The binder covered a largely helical face of the target, a bacterial DUF86 domain-containing protein, where charged and polar side chains bordered a small hydrophobic patch. Structures and outcomes alike were computed rather than measured, so every change in binding described here is a prediction.

Target sequence: MKRIYSDYLNDIIAEIDLIFDFCKEIKNASEFLNDKKTVRATIRSLKIIGEAVKKLPKEITDNYPEIPWRSIAGMRDILIHEYFGVNMNLVWNTIQKELLPLRTAAQKIIDD

Starting binder sequence: SNKDDEKFLEIVSSTLKYQKNAAEDLSEAIEKGASEEAINSIIRKMIASAKDLIKFIVNFKIKKAKDAQ

Structure prediction before any mutation:
Amino acid sequence: MKRIYSDYLNDIIAEIDLIFDFCKEIKNASEFLNDKKTVRATIRSLKIIGEAVKKLPKEITDNYPEIPWRSIAGMRDILIHEYFGVNMNLVWNTIQKELLPLRTAAQKIIDD
Amino acid sequence: SNKDDEKFLEIVSSTLKYQKNAAEDLSEAIEKGASEEAINSIIRKMIASAKDLIKFIVNFKIKKAKDAQ
């Protein structure tokens, strides 16, 4: 039986996988910042991830305290303003440090 | 202009709200015994966001001073 929030979890996983694909040949922050198409695509995916995370029930996210749910959910609001170089260090850090753990958590929630 | 000042304050306010959210995530991670790697990840992104905000504020002040001349 499909749980009401399973679509949001699938969206999170799918958008993370898109970001990994967008960035798979990018070696460092400098290359990322200079690839405007990849930056724009990544930011769009991060906004979708943030919206989906907002929909997850607290009783689910409370079981995964290693995931920064609040700041991930809040990325949408901050990423609206970032297209002129604001928050690029934050975006690169999110890609490098936070997406794989988030994907793992989302998959575990689906499998449970 | 007044529009530039309003947009500046909106960006600063949004970034500070992000910092508050990250600080709450950090507090919860510590309380619930999250790994050192998870805690350090939160701290690193707060630092990254703070560096971005500092650059933004400094650049805005330079632009305001230049426009006033």
């Amino acid at each position: 039986m499909k749980r009401i929030y399973s679509d949001y979890l699938n969206d999170i996983i799918a958008e993370i996988d898109l970001i990994f694909d967008f960035c798979k040949e990018i070696k460092n922050a400098s290359e990322f910042l200079n690839d405007k198409k990849t930056v724009r695509a990544t930011i769009r995916s991060l906004k979708i991830i943030g919206e989906a995370v907002k929909k997850l029930p607290k009783e689910i996210t409370d079981n995964y305290p290693e995931i920064p749910w609040r700041s991930i959910a809040g990325m949408r609001d901050i990423l609206i303003h970032e297209y002129f170089g604001v928050n690029m260090n934050l975006v690169w850090n999110t890609i490098q440090k936070e997406l794989l753990p988030l994907r793992t958590a989302a998959q575990k929630i689906i499998d449970d | 202009s007044n529009k530039d000042d309003e947009k500046f304050l909106e960006i600063v306010s949004s970034t500070l709200k992000y910092q508050k959210n990250a600080a709450e995530d950090l507090s919860e991670a510590i309380e619930k015994g999250a790994s050192e790697e998870a805690i350090n990840s939160i701290i690193r992104k707060m630092i990254a966001s703070a560096k971005d905000l500092i650059k933004f504020i400094v650049n805005f002040k330079i632009k305001k001073a230049k426009d006033a001349q």

The 69-residue minibinder met this face with two helices. Each mutant was built on, and compared with, the best design up to that point, termed the reference. All mutations were in the binder.

## Mutant 1

The Ile11→Arg, Asp25→Leu mutant was predicted to be a far worse binder than the starting reference. In the first helix, Asp25 had formed a salt bridge with target Arg70 and hydrogen bonds to the backbone of target Arg70 and Ser71, whereas Ile11 only grazed target Val86. The mutant could not be placed reliably. Leucine cannot make those polar bonds, a likely cause, although Arg11 may have contributed.

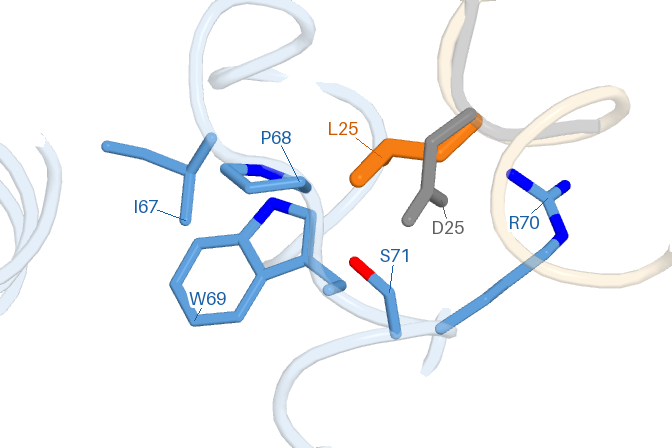
Asp25→Leu overlaid on the reference pose, with the old side chain gray, the new one orange and target residues, including Pro68, Arg70 and Ser71, blue. Dashes in these pictures mark polar contacts in a single prediction; a bond that most other predictions lack is treated as absent in the text.

## Mutant 2

Asp25→Tyr with Lys45→Ser was strongly unfavorable for predicted binding, and no dependable complex emerged. Tyrosine put a bulky neutral ring where the carboxylate had engaged target Arg70 and Ser71. In the second helix, serine could not supply the salt bridge from Lys45 to target Glu98. Either loss could have mattered.

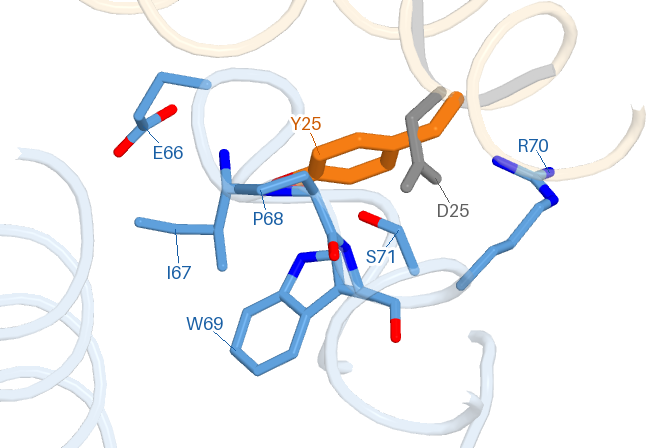
Asp25→Tyr overlaid on the reference pose beside target Pro68, Trp69, Arg70 and Ser71.

## Mutant 3

The effect of Ile11→Asn and Asp52→Lys on modelled binding was a large reduction. Asp52, in the second helix, had hydrogen-bonded to the backbone of target Asn89 and Leu90 and to the Asn89 side chain. A short carboxylate suits exposed backbone amides, whereas lysine is long and cannot accept their hydrogen bonds. This explanation remained an inference, since the mutant's position on the target was uncertain.

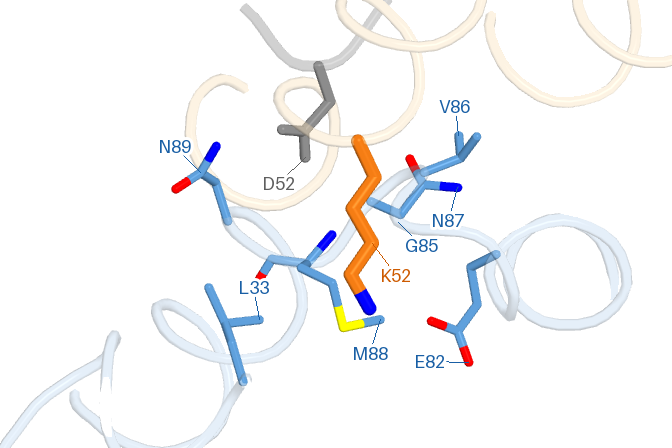
Asp52→Lys overlaid on the reference pose near target Val86, Asn87, Met88 and Asn89.

## Mutant 4

With Glu10→Thr, Tyr18→Ser and Lys32→Tyr, the design was expected to bind far less well than the reference. Along the first helix, Glu10 had made no persistent contact, Tyr18 had rested on target Ser71, Ile78 and Leu90, and Lys32 had bonded to the backbone of target Asp62. No reliable pose was obtained. Serine probably left the hydrophobic patch uncovered, but its share of the loss was not isolated.

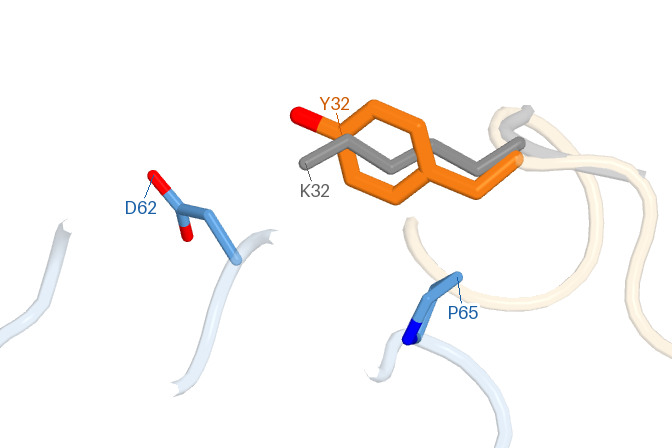
Lys32→Tyr overlaid on the reference pose next to target Asp62 and Pro65.

## Mutant 5

Ile11→Val, Arg44→Ala and Ala48→Leu together were strongly favorable for predicted binding. Alanine removed the positive charge that Arg44 had held near target Lys97. One turn along the second helix, Leu48 reached target Asn89, Leu90 and Asn93, where alanine had met only Asn89. Val11 settled against target Val86, and binder Ser14 gained a hydrogen bond to target His81. Less repulsion and fuller packing were both plausible causes. All three mutations were carried forward as the new reference.

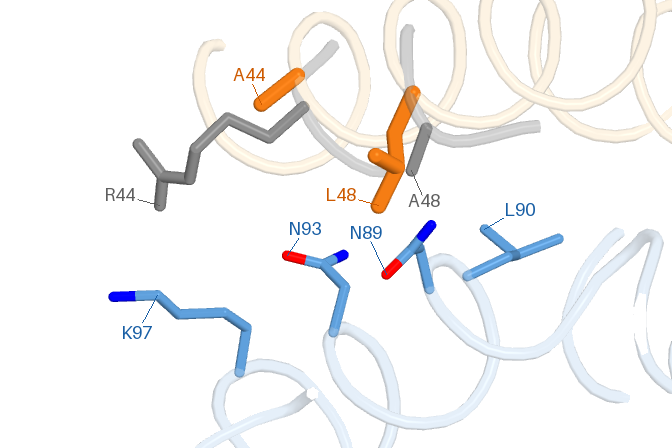
Ala48→Leu and Arg44→Ala with target Asn89, Leu90, Asn93 and Lys97.

## Mutant 6

Judged against this reference, Ser14→Lys, Asp25→Gly and Phe56→Glu sharply reduced computed binding. Ser14 had bonded to target His81, Asp25 to target Arg70 and Ser71, and Phe56 had lain against target Val86. The new contacts could not be assigned with confidence, but deleting one side chain and adding charge at the other two sites may have disturbed all three interactions.

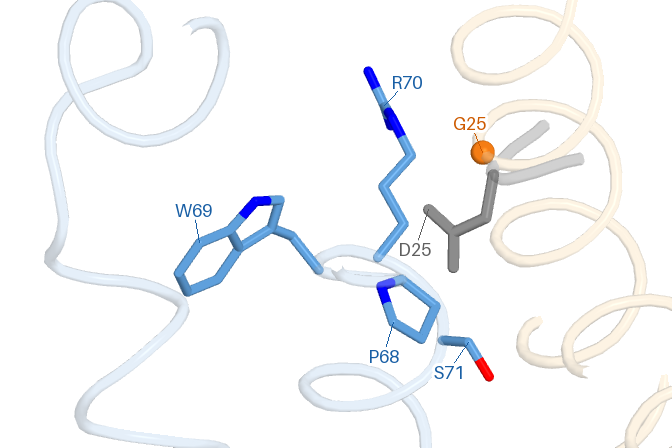
Asp25→Gly with target Pro68, Trp69, Arg70 and Ser71.

## Mutant 7

The Lys7→Arg, Ala22→Met mutant was a far worse predicted binder than the reference. Residue 7 moved from target Tyr83 to Phe84. Ala22 had brushed target Ser71, and methionine found no stable partner. Although binder Tyr18 gained hydrogen bonds to target Ser71, binder Lys17 lost its salt bridge to target Asp77, and binder Glu24 its packing against target Arg70. The larger residue at 22 may have displaced the first helix.

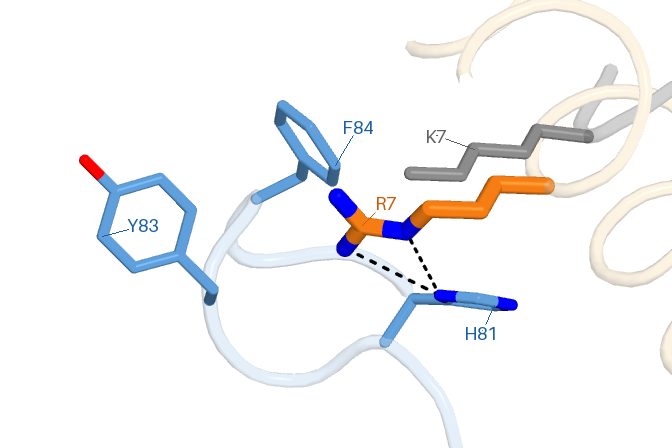
Lys7→Arg with target His81, Tyr83 and Phe84.

## Mutant 8

Val11→Ile with Lys45→Leu was favorable for modelled binding. Leu45 gave up lysine's salt bridge to target Glu98 and hydrogen bond to target Ser71, but kept packing against target Pro68 and Glu98 and added Leu90. The restored Ile11 lay against target Tyr83 instead of Val86. Binder Ser41 and the Ala22 backbone now bonded to target Glu98 and Ser71, respectively, perhaps compensating for the lysine. This mutant became the reference.

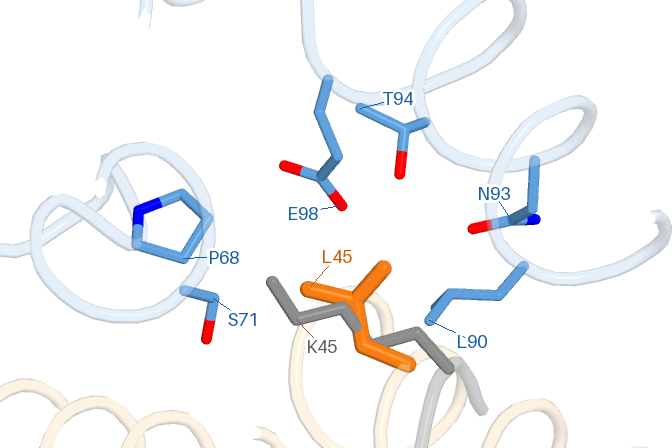
Lys45→Leu with target Pro68, Ser71, Leu90 and Glu98.

## Mutant 9

The effect of Asn21→Glu and Leu48→Gly was a large drop in predicted binding. Glu21 lay against target Arg70 as asparagine had, without forming a salt bridge. Leu48 had packed against target Asn93, whereas glycine scarcely reached that surface. Lost packing and glycine's poor helix propensity offered a likely explanation, though the two mutations were not separated.

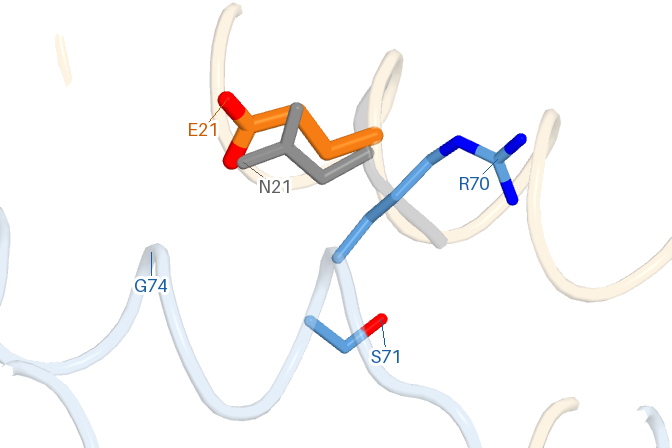
Asn21→Glu with target Arg70, Ser71 and Gly74.

## Mutant 10

The Tyr18→Ile, Leu45→Ile mutant was computed to bind less well than the reference. Ile18 retained target Ile78 and Leu90 but lost the ring's contacts with target Ser71 and Met75. Ile45 retained target Pro68 and Leu90 but no longer reached Glu98. Both positions stayed hydrophobic, suggesting that reach and shape also mattered.

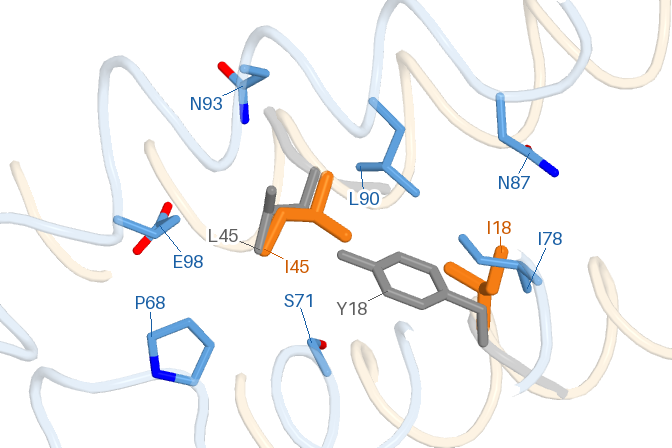
Leu45→Ile and Tyr18→Ile with target Pro68, Ser71, Ile78, Leu90 and Glu98.

## Mutant 11

Glu24→Ile with Asp52→Leu was strongly unfavorable for expected binding. Ile24 still touched target Arg70, but the salt bridge was gone. Asp52 had hydrogen-bonded to the backbone of target Met88, Asn89 and Leu90, whereas leucine merely rested on target Val86. Nonpolar contact apparently could not make up for the combined loss of polar bonds.

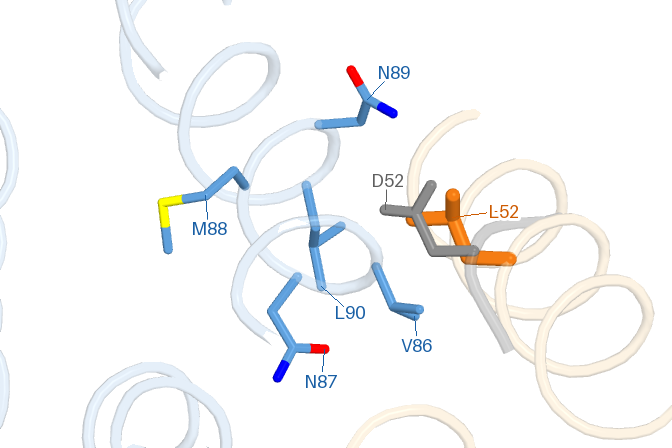
Asp52→Leu with target Val86, Asn87, Met88, Asn89 and Leu90.

## Mutant 12

Relative to the reference, Glu10→Asp and Ala34→Leu reduced predicted binding. Residue 10 only skimmed target His81 in either form. In the loop between the binder's helices, Leu34 made fuller contact with target Pro65 and Glu66 than alanine had. However, binder Lys32 lost its salt bridge to target Asp62, and binder Ala38 its contact with target Glu66, so the added bulk may have cost its neighbors more than it gained.

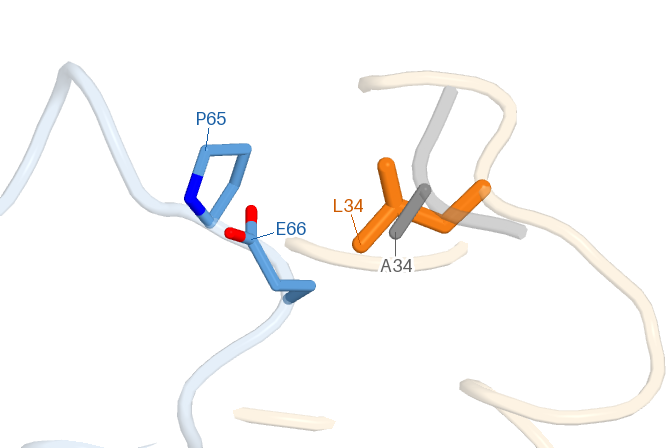
Ala34→Leu with target Pro65 and Glu66.

## Mutant 13

The Tyr18→Ala, Asp25→Arg mutant was modelled as a far worse binder than the reference and had no trustworthy pose. Alanine removed the ring that had spanned target Ser71, Met75, Ile78 and Leu90. Arginine reversed the charge facing target Arg70, presumably turning attraction into repulsion.

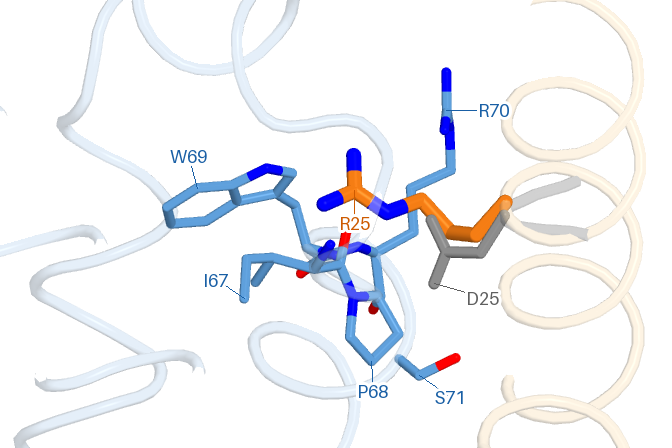
Asp25→Arg overlaid on the reference pose beside target Pro68, Arg70 and Ser71.

## Mutant 14

Asn21→Glu, Lys32→Glu and Asp52→Ser were together highly unfavorable for predicted binding. Residue 21 remained against target Arg70. Glu32 kept its contact with target Pro65 but lost both bonds to target Asp62. Ser52 bonded to target Asn87 and the Val86 backbone instead of the backbone from Met88 to Leu90, suggesting that a lone hydroxyl could not reproduce the carboxylate's network.

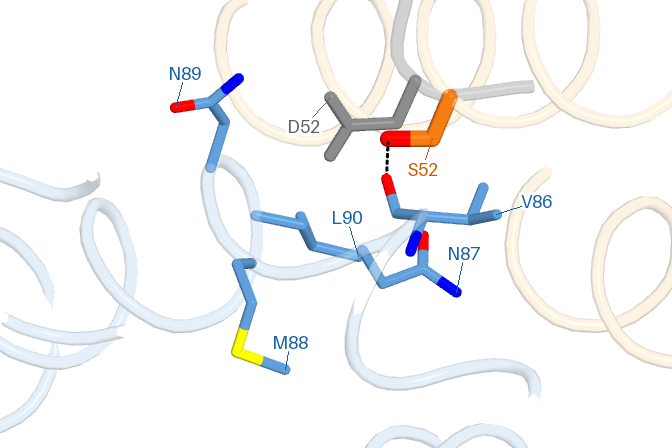
Asp52→Ser with target Val86, Asn87, Met88, Asn89 and Leu90.

## Mutant 15

The effect of Glu28→Trp and Leu45→Asn on computed binding was about neutral. Trp28 surrendered a salt bridge to target Arg70, but removed a like charge near target Asp62 and packed against Asp62 and Pro65. Asn45 left target Pro68, kept Leu90, and hydrogen-bonded to target Asn93, Thr94 and Glu98. Binder Lys32 lost its bonds to target Asp62. Gains and losses may have cancelled, and the reference was retained.

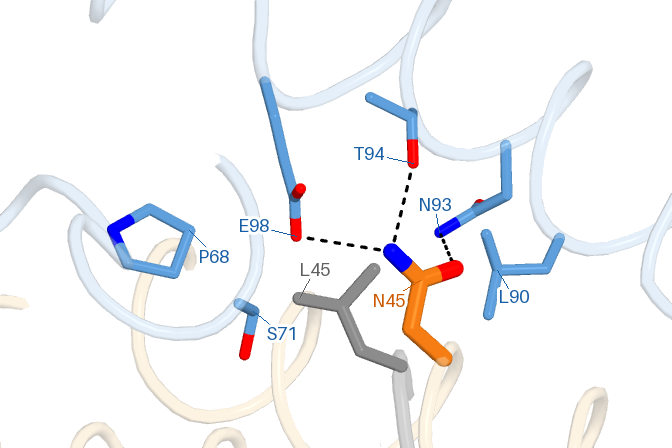
Leu45→Asn with target Pro68, Leu90, Asn93, Thr94 and Glu98.

## Mutant 16

With Lys7→Asn, Tyr18→Leu and Glu28→Asp, the design was a worse predicted binder than the reference. Asn7 lay against target Tyr83, where lysine had only grazed target His81, and Asp28 preserved the salt bridge to target Arg70. Leu18 kept target Ser71, Ile78 and Leu90 but, like isoleucine earlier, missed Met75. Reduced coverage of that patch was a plausible cause.

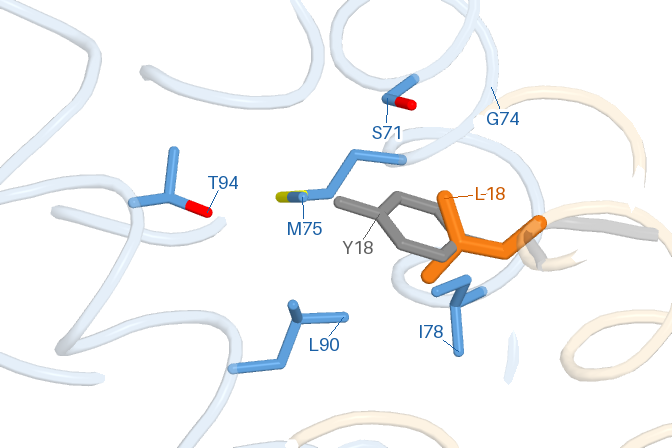
Tyr18→Leu with target Ser71, Met75, Ile78 and Leu90.

## The preferred interface

Mutant 8 was the best design overall and was predicted to bind far better than the start, from which it differed by Arg44→Ala, Lys45→Leu and Ala48→Leu.

Final binder sequence: SNKDDEKFLEIVSSTLKYQKNAAEDLSEAIEKGASEEAINSIIALMILSAKDLIKFIVNFKIKKAKDAQ

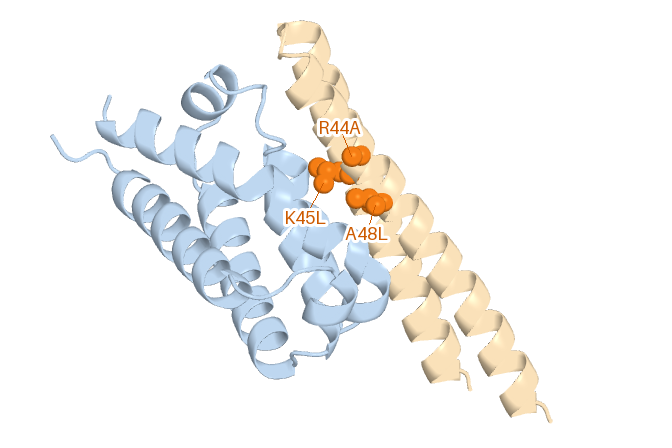
The final complex, with the target pale blue, the binder pale orange and the side chains that differ from the start shown as orange spheres.

The predictions favored two aspartates flanking an aromatic residue on the binder: Asp25 against target Arg70 and Ser71, Asp52 against the target backbone from Met88 to Leu90, and Tyr18 across target Met75, Ile78 and Leu90. Every mutant that replaced one of these fared worse, although each carried other mutations too. Around them, the best design paired binder Lys17 and Lys32 with target Asp77 and Asp62, and binder Glu24 and Glu28 with target Arg70.

On the binder's second helix, the favored combination was a small neutral residue at 44, near target Lys97, with leucines at 45 and 48. Position 45 also appeared to accommodate a hydrogen-bonding asparagine. The predictions disfavored designs with nonpolar or positive residues in place of either aspartate, smaller side chains at 18, glycine at 48, a reversed charge at 32, or added bulk at 22 or 34.